Student: What surface of the target does this binder cover?

Tutor: A mostly helical face of large ribosomal subunit protein uL29 from Chloroflexota, with glutamates, arginines and nonpolar side chains, plus neighbouring loops. All structures and binding outcomes here come from computation, not measurement.

Student: The target sequence is: MDVREIRRMSDEEILEVLEEQKRGLFNLRFESVTGEVTDTNSLRRARRDVARLMTVLRERQLAAEVVSEDEDGE

The starting nanobody is: QVQLQESGGGLVQAGGSLRLSCATSTHLDSLRHMAWFRQAPGKEREFVAVLRLRASFTDYANSVKNRFTISRDNAKNTVYLQMNSLKPEDTAVYYCAATSAFGIVYSASEFDNWGQGTQVTVSS

This is the structural model for those sequences.
């Protein structure tokens, strides 16, 4: 999923996918001890998804902080 | 046990379109993820598309991106794969998969419910 599609998601939707990815990656680390996970491209995709989702949330947080500072006025 | 039933496969000319359906025996709200995988003769089963049912998240294999679209109909407990601009390389048995577990959703090992598959054949 590219960043433009992620920017259309609500904060709640982004947080849901982040929880899914973090828990899924944690589960795969335990399963890899048994030698069943062989697809490194799936892991790379999942880590990329987490990074992109976090980037969009951080952009929204920084934008909200800038607006709040302007409205308060100095 | 969730039962999955694929339909909509068939023979189509290159450049054509097909819509696959996957009906589930349960409400989609009781599941977390549904996906399409495919297996061509002599090859391993590969990821095609995924829908995270609890969010507006979809993703696709690079080879089908911008040609295939995964979607849902909650009233019918059905997930679809719209396949456009089909190529001979898309010829495979297409499988629907589902899980109620958390997961990264790109590996077949993360899905514990599977349909029987539907054949898609794209002629040149």
């Amino acid at each position: 999923m590219d960043v433009r599609e992620i920017r259309r998601m609500s904060d709640e939707e982004i947080l849901e996918v982040l929880e899914e990815q973090k828990r899924g990656l944690f589960n795969l680390r335990f399963e890899s001890v048994t030698g069943e996970v062989t697809d490194t491209n799936s892991l790379r995709r999942a880590r990329r998804d987490v990074a992109r989702l976090m980037t969009v949330l951080r952009e929204r947080q920084l934008a909200a902080e800038v607006v709040s500072e302007d409205e308060d006025g100095e | 046990q969730v039962q999955l039933q694929e339909s909509g496969g068939g023979l189509v000319q290159a450049g054509g379109s097909l819509r696959l359906s996957c009906a589930t025996s349960t409400h989609l709200d009781s599941l977390r993820h549904m996906a399409w995988f495919r297996q061509a003769p002599g090859k391993e089963r590969e990821f095609v598309a995924v829908l995270r049912l609890r969010a507006s998240f979809t993703d696709y294999a690079n080879s089908v991106k911008n040609r295939f679209t995964i979607s849902r109909d909650n009233a019918k407990n059905t997930v679809y794969l719209q396949m456009n601009s089909l190529k001979p390389e898309d010829t495979a048995v297409y499988y629907c998969a589902a899980t109620s577990a958390f997961g990264i959703v790109y590996s077949a090992s993360e899905f514990d419910n599977w349909g029987q598959g539907t054949q898609v054949t794209v002629s040149s």

Numbering is sequential along each chain, not an antibody scheme. What comes of changing the binder's CDR2, with S to N at position 56 and D to Q at position 59?

Tutor: Predicted affinity holds about level, so the parent sequence, our best so far, stays. Position 56 loses its hydrogen bond to target E13. Q59 gives up a salt bridge to target R45 and a hydrogen bond to the target's M1 backbone, but replaces a like-charge encounter with target D49 by a hydrogen bond. These effects may cancel.

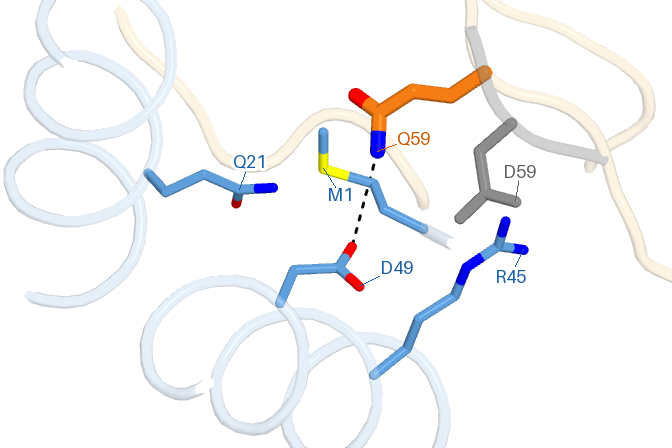
D to Q at position 59, with the old side chain gray, the new one orange, and target M1, Q21, R45 and D49 blue. Throughout, dashed lines are the polar contacts of just the one model drawn; only those that persist from model to model count as bonds in the text.

Student: What about S to I at position 56, D to S at position 59 and F to D at position 102?

Tutor: Computed binding goes down, and the design cannot be placed reliably. In the parent sequence, F102 of CDR3 rests against target E20 and R23. Aspartate might be repelled by E20, though the other changes could contribute.

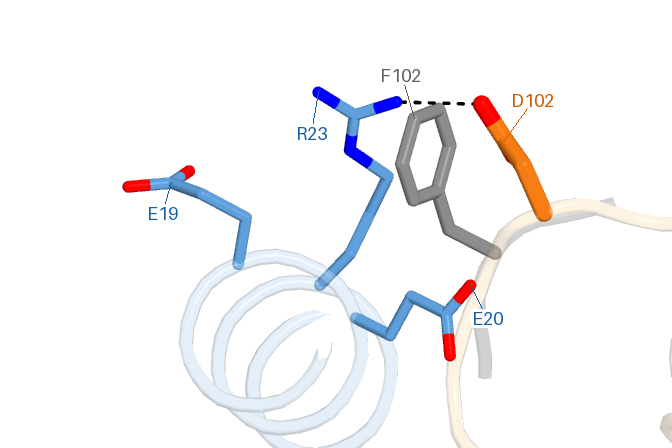
F to D at position 102, with target E19, E20 and R23.

Student: And F to T at position 57 with F to Y at position 102?

Tutor: The pair is predicted to be harmless, but is not kept. T57 touches target M9 instead of M1, V17 and D49. Y102 preserves the ring's contacts with target E20 and R23 and adds E19, suggesting either aromatic fits.

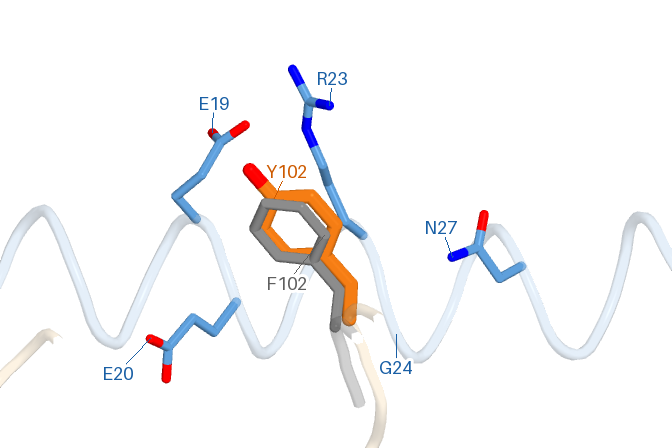
F to Y at position 102, with target E19, E20, R23, G24 and N27.

Student: Suppose CDR2 takes R to F at position 52, R to E at position 54 and F to Y at position 57?

Tutor: That is predicted to weaken binding. No dependable structure emerges, but the original R52 touches target V17, and R54 lies against target E16. Removing two positive charges and adding a negative one beside an acidic helix is a plausible cause.

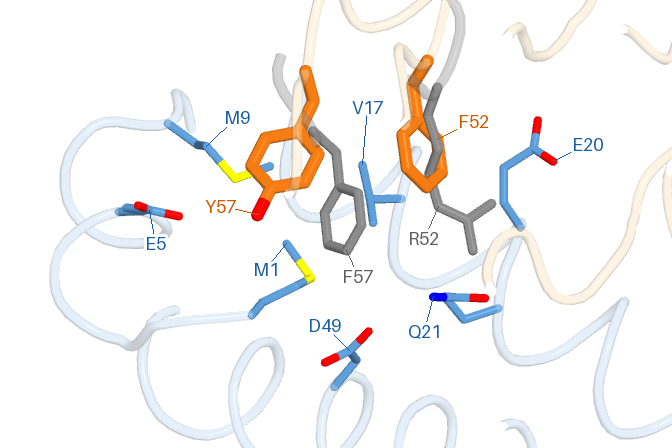
F to Y at position 57 and R to F at position 52, with target M1, V17, E20, Q21 and D49.

Student: What does I to E at position 104 do alone?

Tutor: Predicted affinity decreases. I104 of CDR3 nestles among target G24, L25, L28, S42, L43 and A46. The new arrangement is uncertain, but burying a charge in this largely nonpolar patch is probably costly.

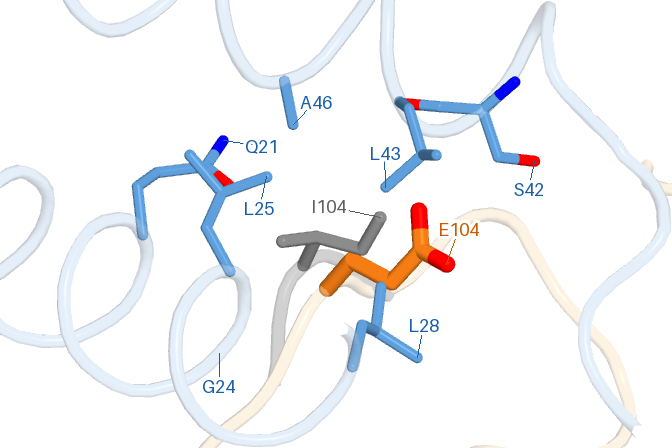
I to E at position 104, laid onto the parent's pose, with target G24, L25, L28, S42, L43 and A46.

Student: How about G to D at position 103 and Y to H at position 106?

Tutor: Together they are predicted to be harmful, leaving the binder's placement unclear. Binder Y106 lies along target S42 and R45 and hydrogen bonds to target D49, which a shorter histidine may not reach. Binder G103 skims target E20, Q21 and G24, where aspartate could add crowding and repulsion.

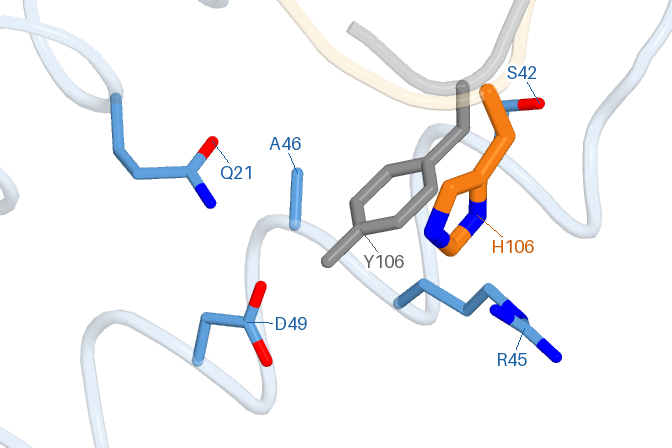
Y to H at position 106, laid onto the parent's pose, with target S42, R45, A46 and D49.

Student: And R to D at position 32 with E to V at position 110?

Tutor: Computed binding goes down, with no trustworthy geometry to inspect. R32 of CDR1 forms salt bridges with target E16 and E20, so reversing its charge may repel them. Binder E110 only grazes target L28, but its change cannot be ruled out.

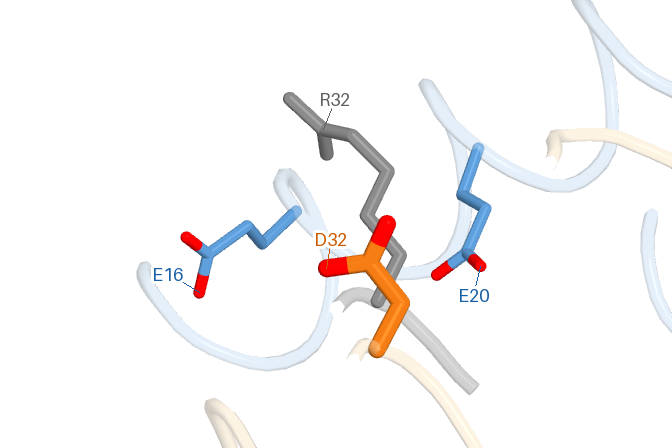
R to D at position 32, with target E16 and E20.

Student: What follows from F to A at position 57 and E to Q at position 110?

Tutor: Predicted affinity increases greatly, and this design becomes the parent sequence. A57 sheds the ring's packing against target M1, V17 and D49, while Q110 settles against target L28. Binder R52 gains a salt bridge to target E20, although hydrogen bonds to target E13 and E20 disappear elsewhere. Less bulk or less negative charge may let the loops sit better, but neither change is isolated.

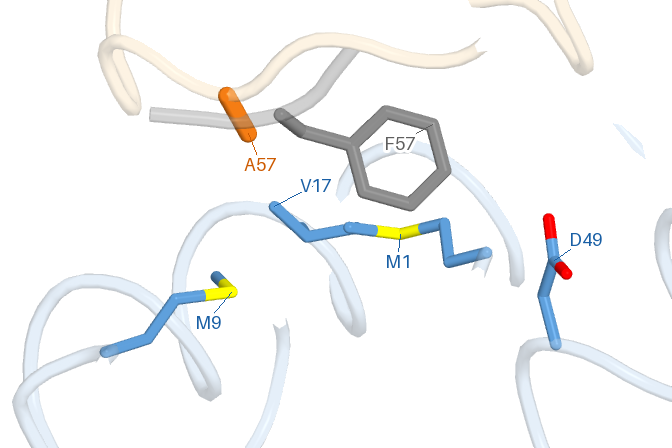
F to A at position 57, with target M1, M9, V17 and D49.

Student: From there, what about R to N at position 54, A to Y at position 55 and A to D at position 57?

Tutor: Computed binding goes down sharply, and no reliable complex results. Binder R54 and A55 both contact target E16 in the parent sequence. A bulkier, more negative loop probably suits that acidic surface poorly.

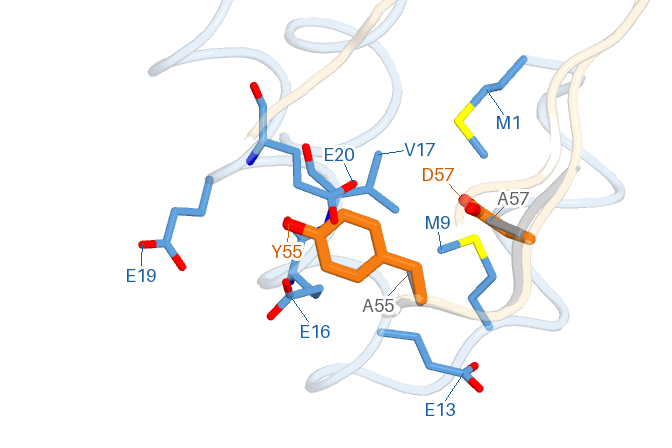
A to Y at position 55 and A to D at position 57, laid onto the parent's pose, with target M1, M9, E13, E16 and V17.

Student: And R to N at position 52 with S to T at position 107?

Tutor: This design is predicted to weaken binding severely. Its contacts are unresolved, but the parent's R52 touches target V17, pairs with E20 and hydrogen bonds to Q21. Asparagine may be too short to span them. Binder S107 only brushes target T38, D39 and S42, though threonine could matter too.

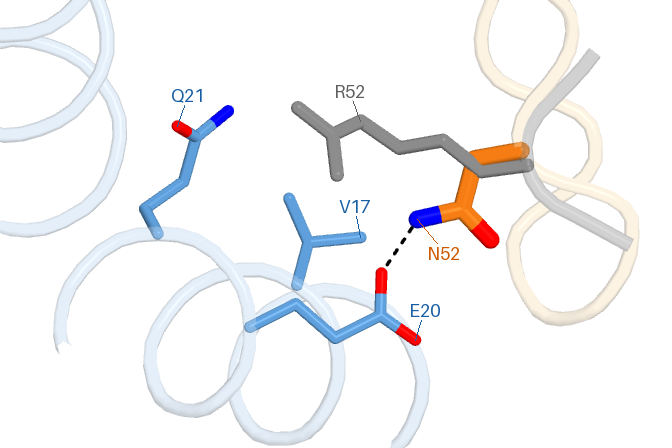
R to N at position 52, with target V17, E20 and Q21.

Student: What about F to Y at position 102 with D to S at position 112?

Tutor: Computed binding is essentially unchanged, and the parent sequence stays. Y102 still lies against target E20 and R23, and neither side chain at binder position 112 makes lasting contact.

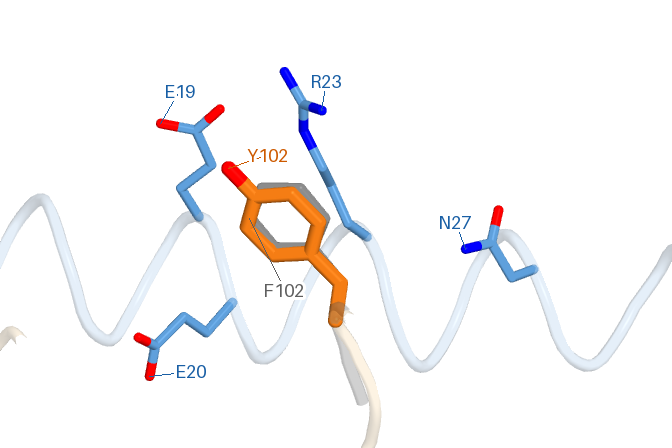
F to Y at position 102, with target E19, E20, R23 and N27.

Student: Suppose those two changes come with R to W at position 52?

Tutor: The modelled interface improves, and all three are carried forward. Since the pair alone is neutral, tryptophan appears responsible. It gives up arginine's salt bridge and hydrogen bond but spreads across target M1, V17, E20 and Q21, so broad packing may outweigh those bonds. Binder H33 also regains a hydrogen bond to target E20.

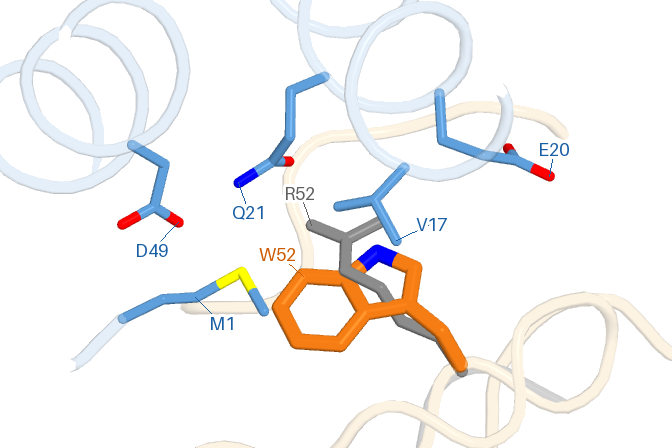
R to W at position 52, with target M1, V17, E20, Q21 and D49.

Student: What does H to N at position 33 do?

Tutor: It is predicted to strengthen binding and joins the parent sequence. This CDR1 residue loses its hydrogen bond and most contact with target E20, while binder R32 gains packing there. The contacts do not readily explain the improvement.

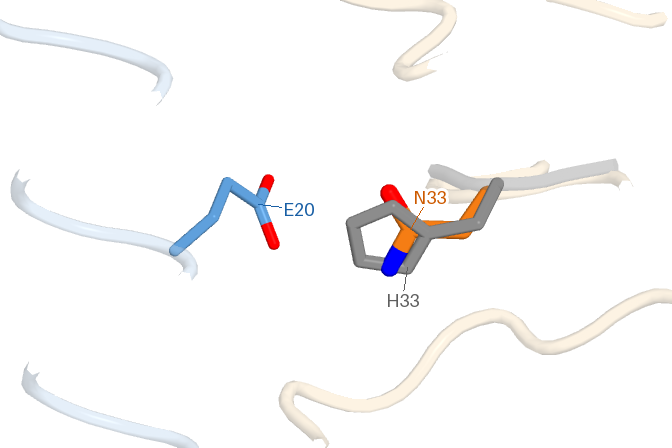
H to N at position 33, with target E20.

Student: And D to S at position 29 with T to L at position 99?

Tutor: Computed binding goes up, so both are kept. Neither position holds a contact with the target, before or after. Elsewhere, binder F47, W52 and A55 gain packing against target R45, Q21 and E13, respectively. The effect may be indirect, through loop shape or reduced negative charge.

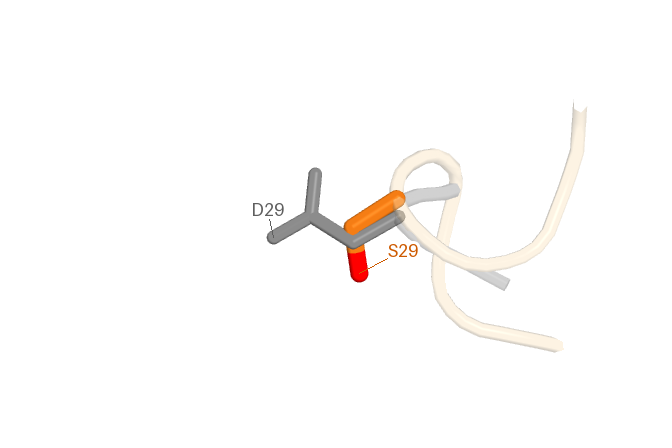
D to S at position 29, with no target residue near enough to draw.

Student: How about R to W at position 32 and S to H at position 107?

Tutor: The modelled interface deteriorates markedly. H107 gains contact with target D39 and S42, including a hydrogen bond to D39's backbone. However, binder W52 loses packing against target E20 and Q21, despite a new hydrogen bond to E20, and binder A55 leaves target E16. The parent's R32 only skims target E16 and E20, yet its charge may still matter.

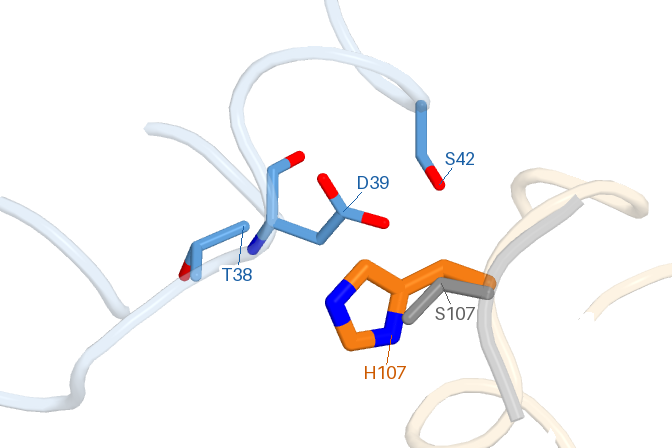
S to H at position 107, with target T38, D39 and S42.

Student: And R to M at position 54 with Y to W at position 106?

Tutor: Predicted affinity decreases steeply, and the binder has no convincing placement. Methionine cannot keep R54's salt bridge to target E16. Tryptophan lacks Y106's hydroxyl, the likely partner of target D49, and may fit poorly against target S42, R45 and A46. Either change could be responsible.

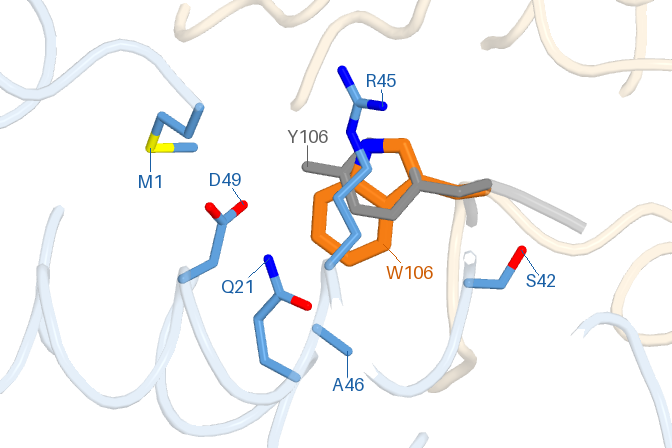
Y to W at position 106, with target S42, R45, A46 and D49.

Student: Which design comes out best overall?

Tutor: The one carrying S29, N33, W52, A57, L99, Y102, Q110 and S112, whose predicted affinity is far above the start: QVQLQESGGGLVQAGGSLRLSCATSTHLSSLRNMAWFRQAPGKEREFVAVLWLRASATDYANSVKNRFTISRDNAKNTVYLQMNSLKPEDTAVYYCAALSAYGIVYSASQFSNWGQGTQVTVSS

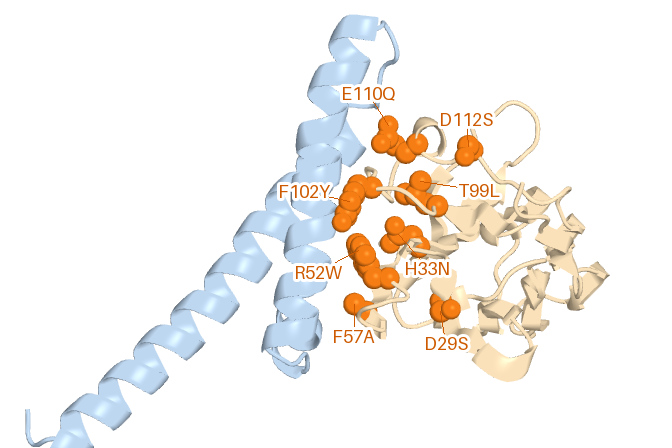
The final complex, with the target pale blue, the binder pale orange and side chains that differ from the start as orange spheres.

Student: So what does this target want from a binder?

Tutor: In CDR3, the predictions favor nonpolar I104 against target G24, L25 and A46, Y106 reaching target D49, and phenylalanine or tyrosine at 102 against target E20 and R23. Neutral Q110 hydrogen bonds to target E31 and T38.

In CDR2, they favor broad W52 over target M1, V17, E20 and Q21, positive R54 beside target E16, and small side chains at 55 and 57. Binder D59 pairs with target R45, which the framework's F47 and Y60 also contact.

They disfavor a negative charge at binder position 104. With less certainty, because those changes come in groups, they also argue against shortening 52, replacing Y106, removing the arginines at 32 and 54, or placing acidic side chains opposite the target's E16 and E20.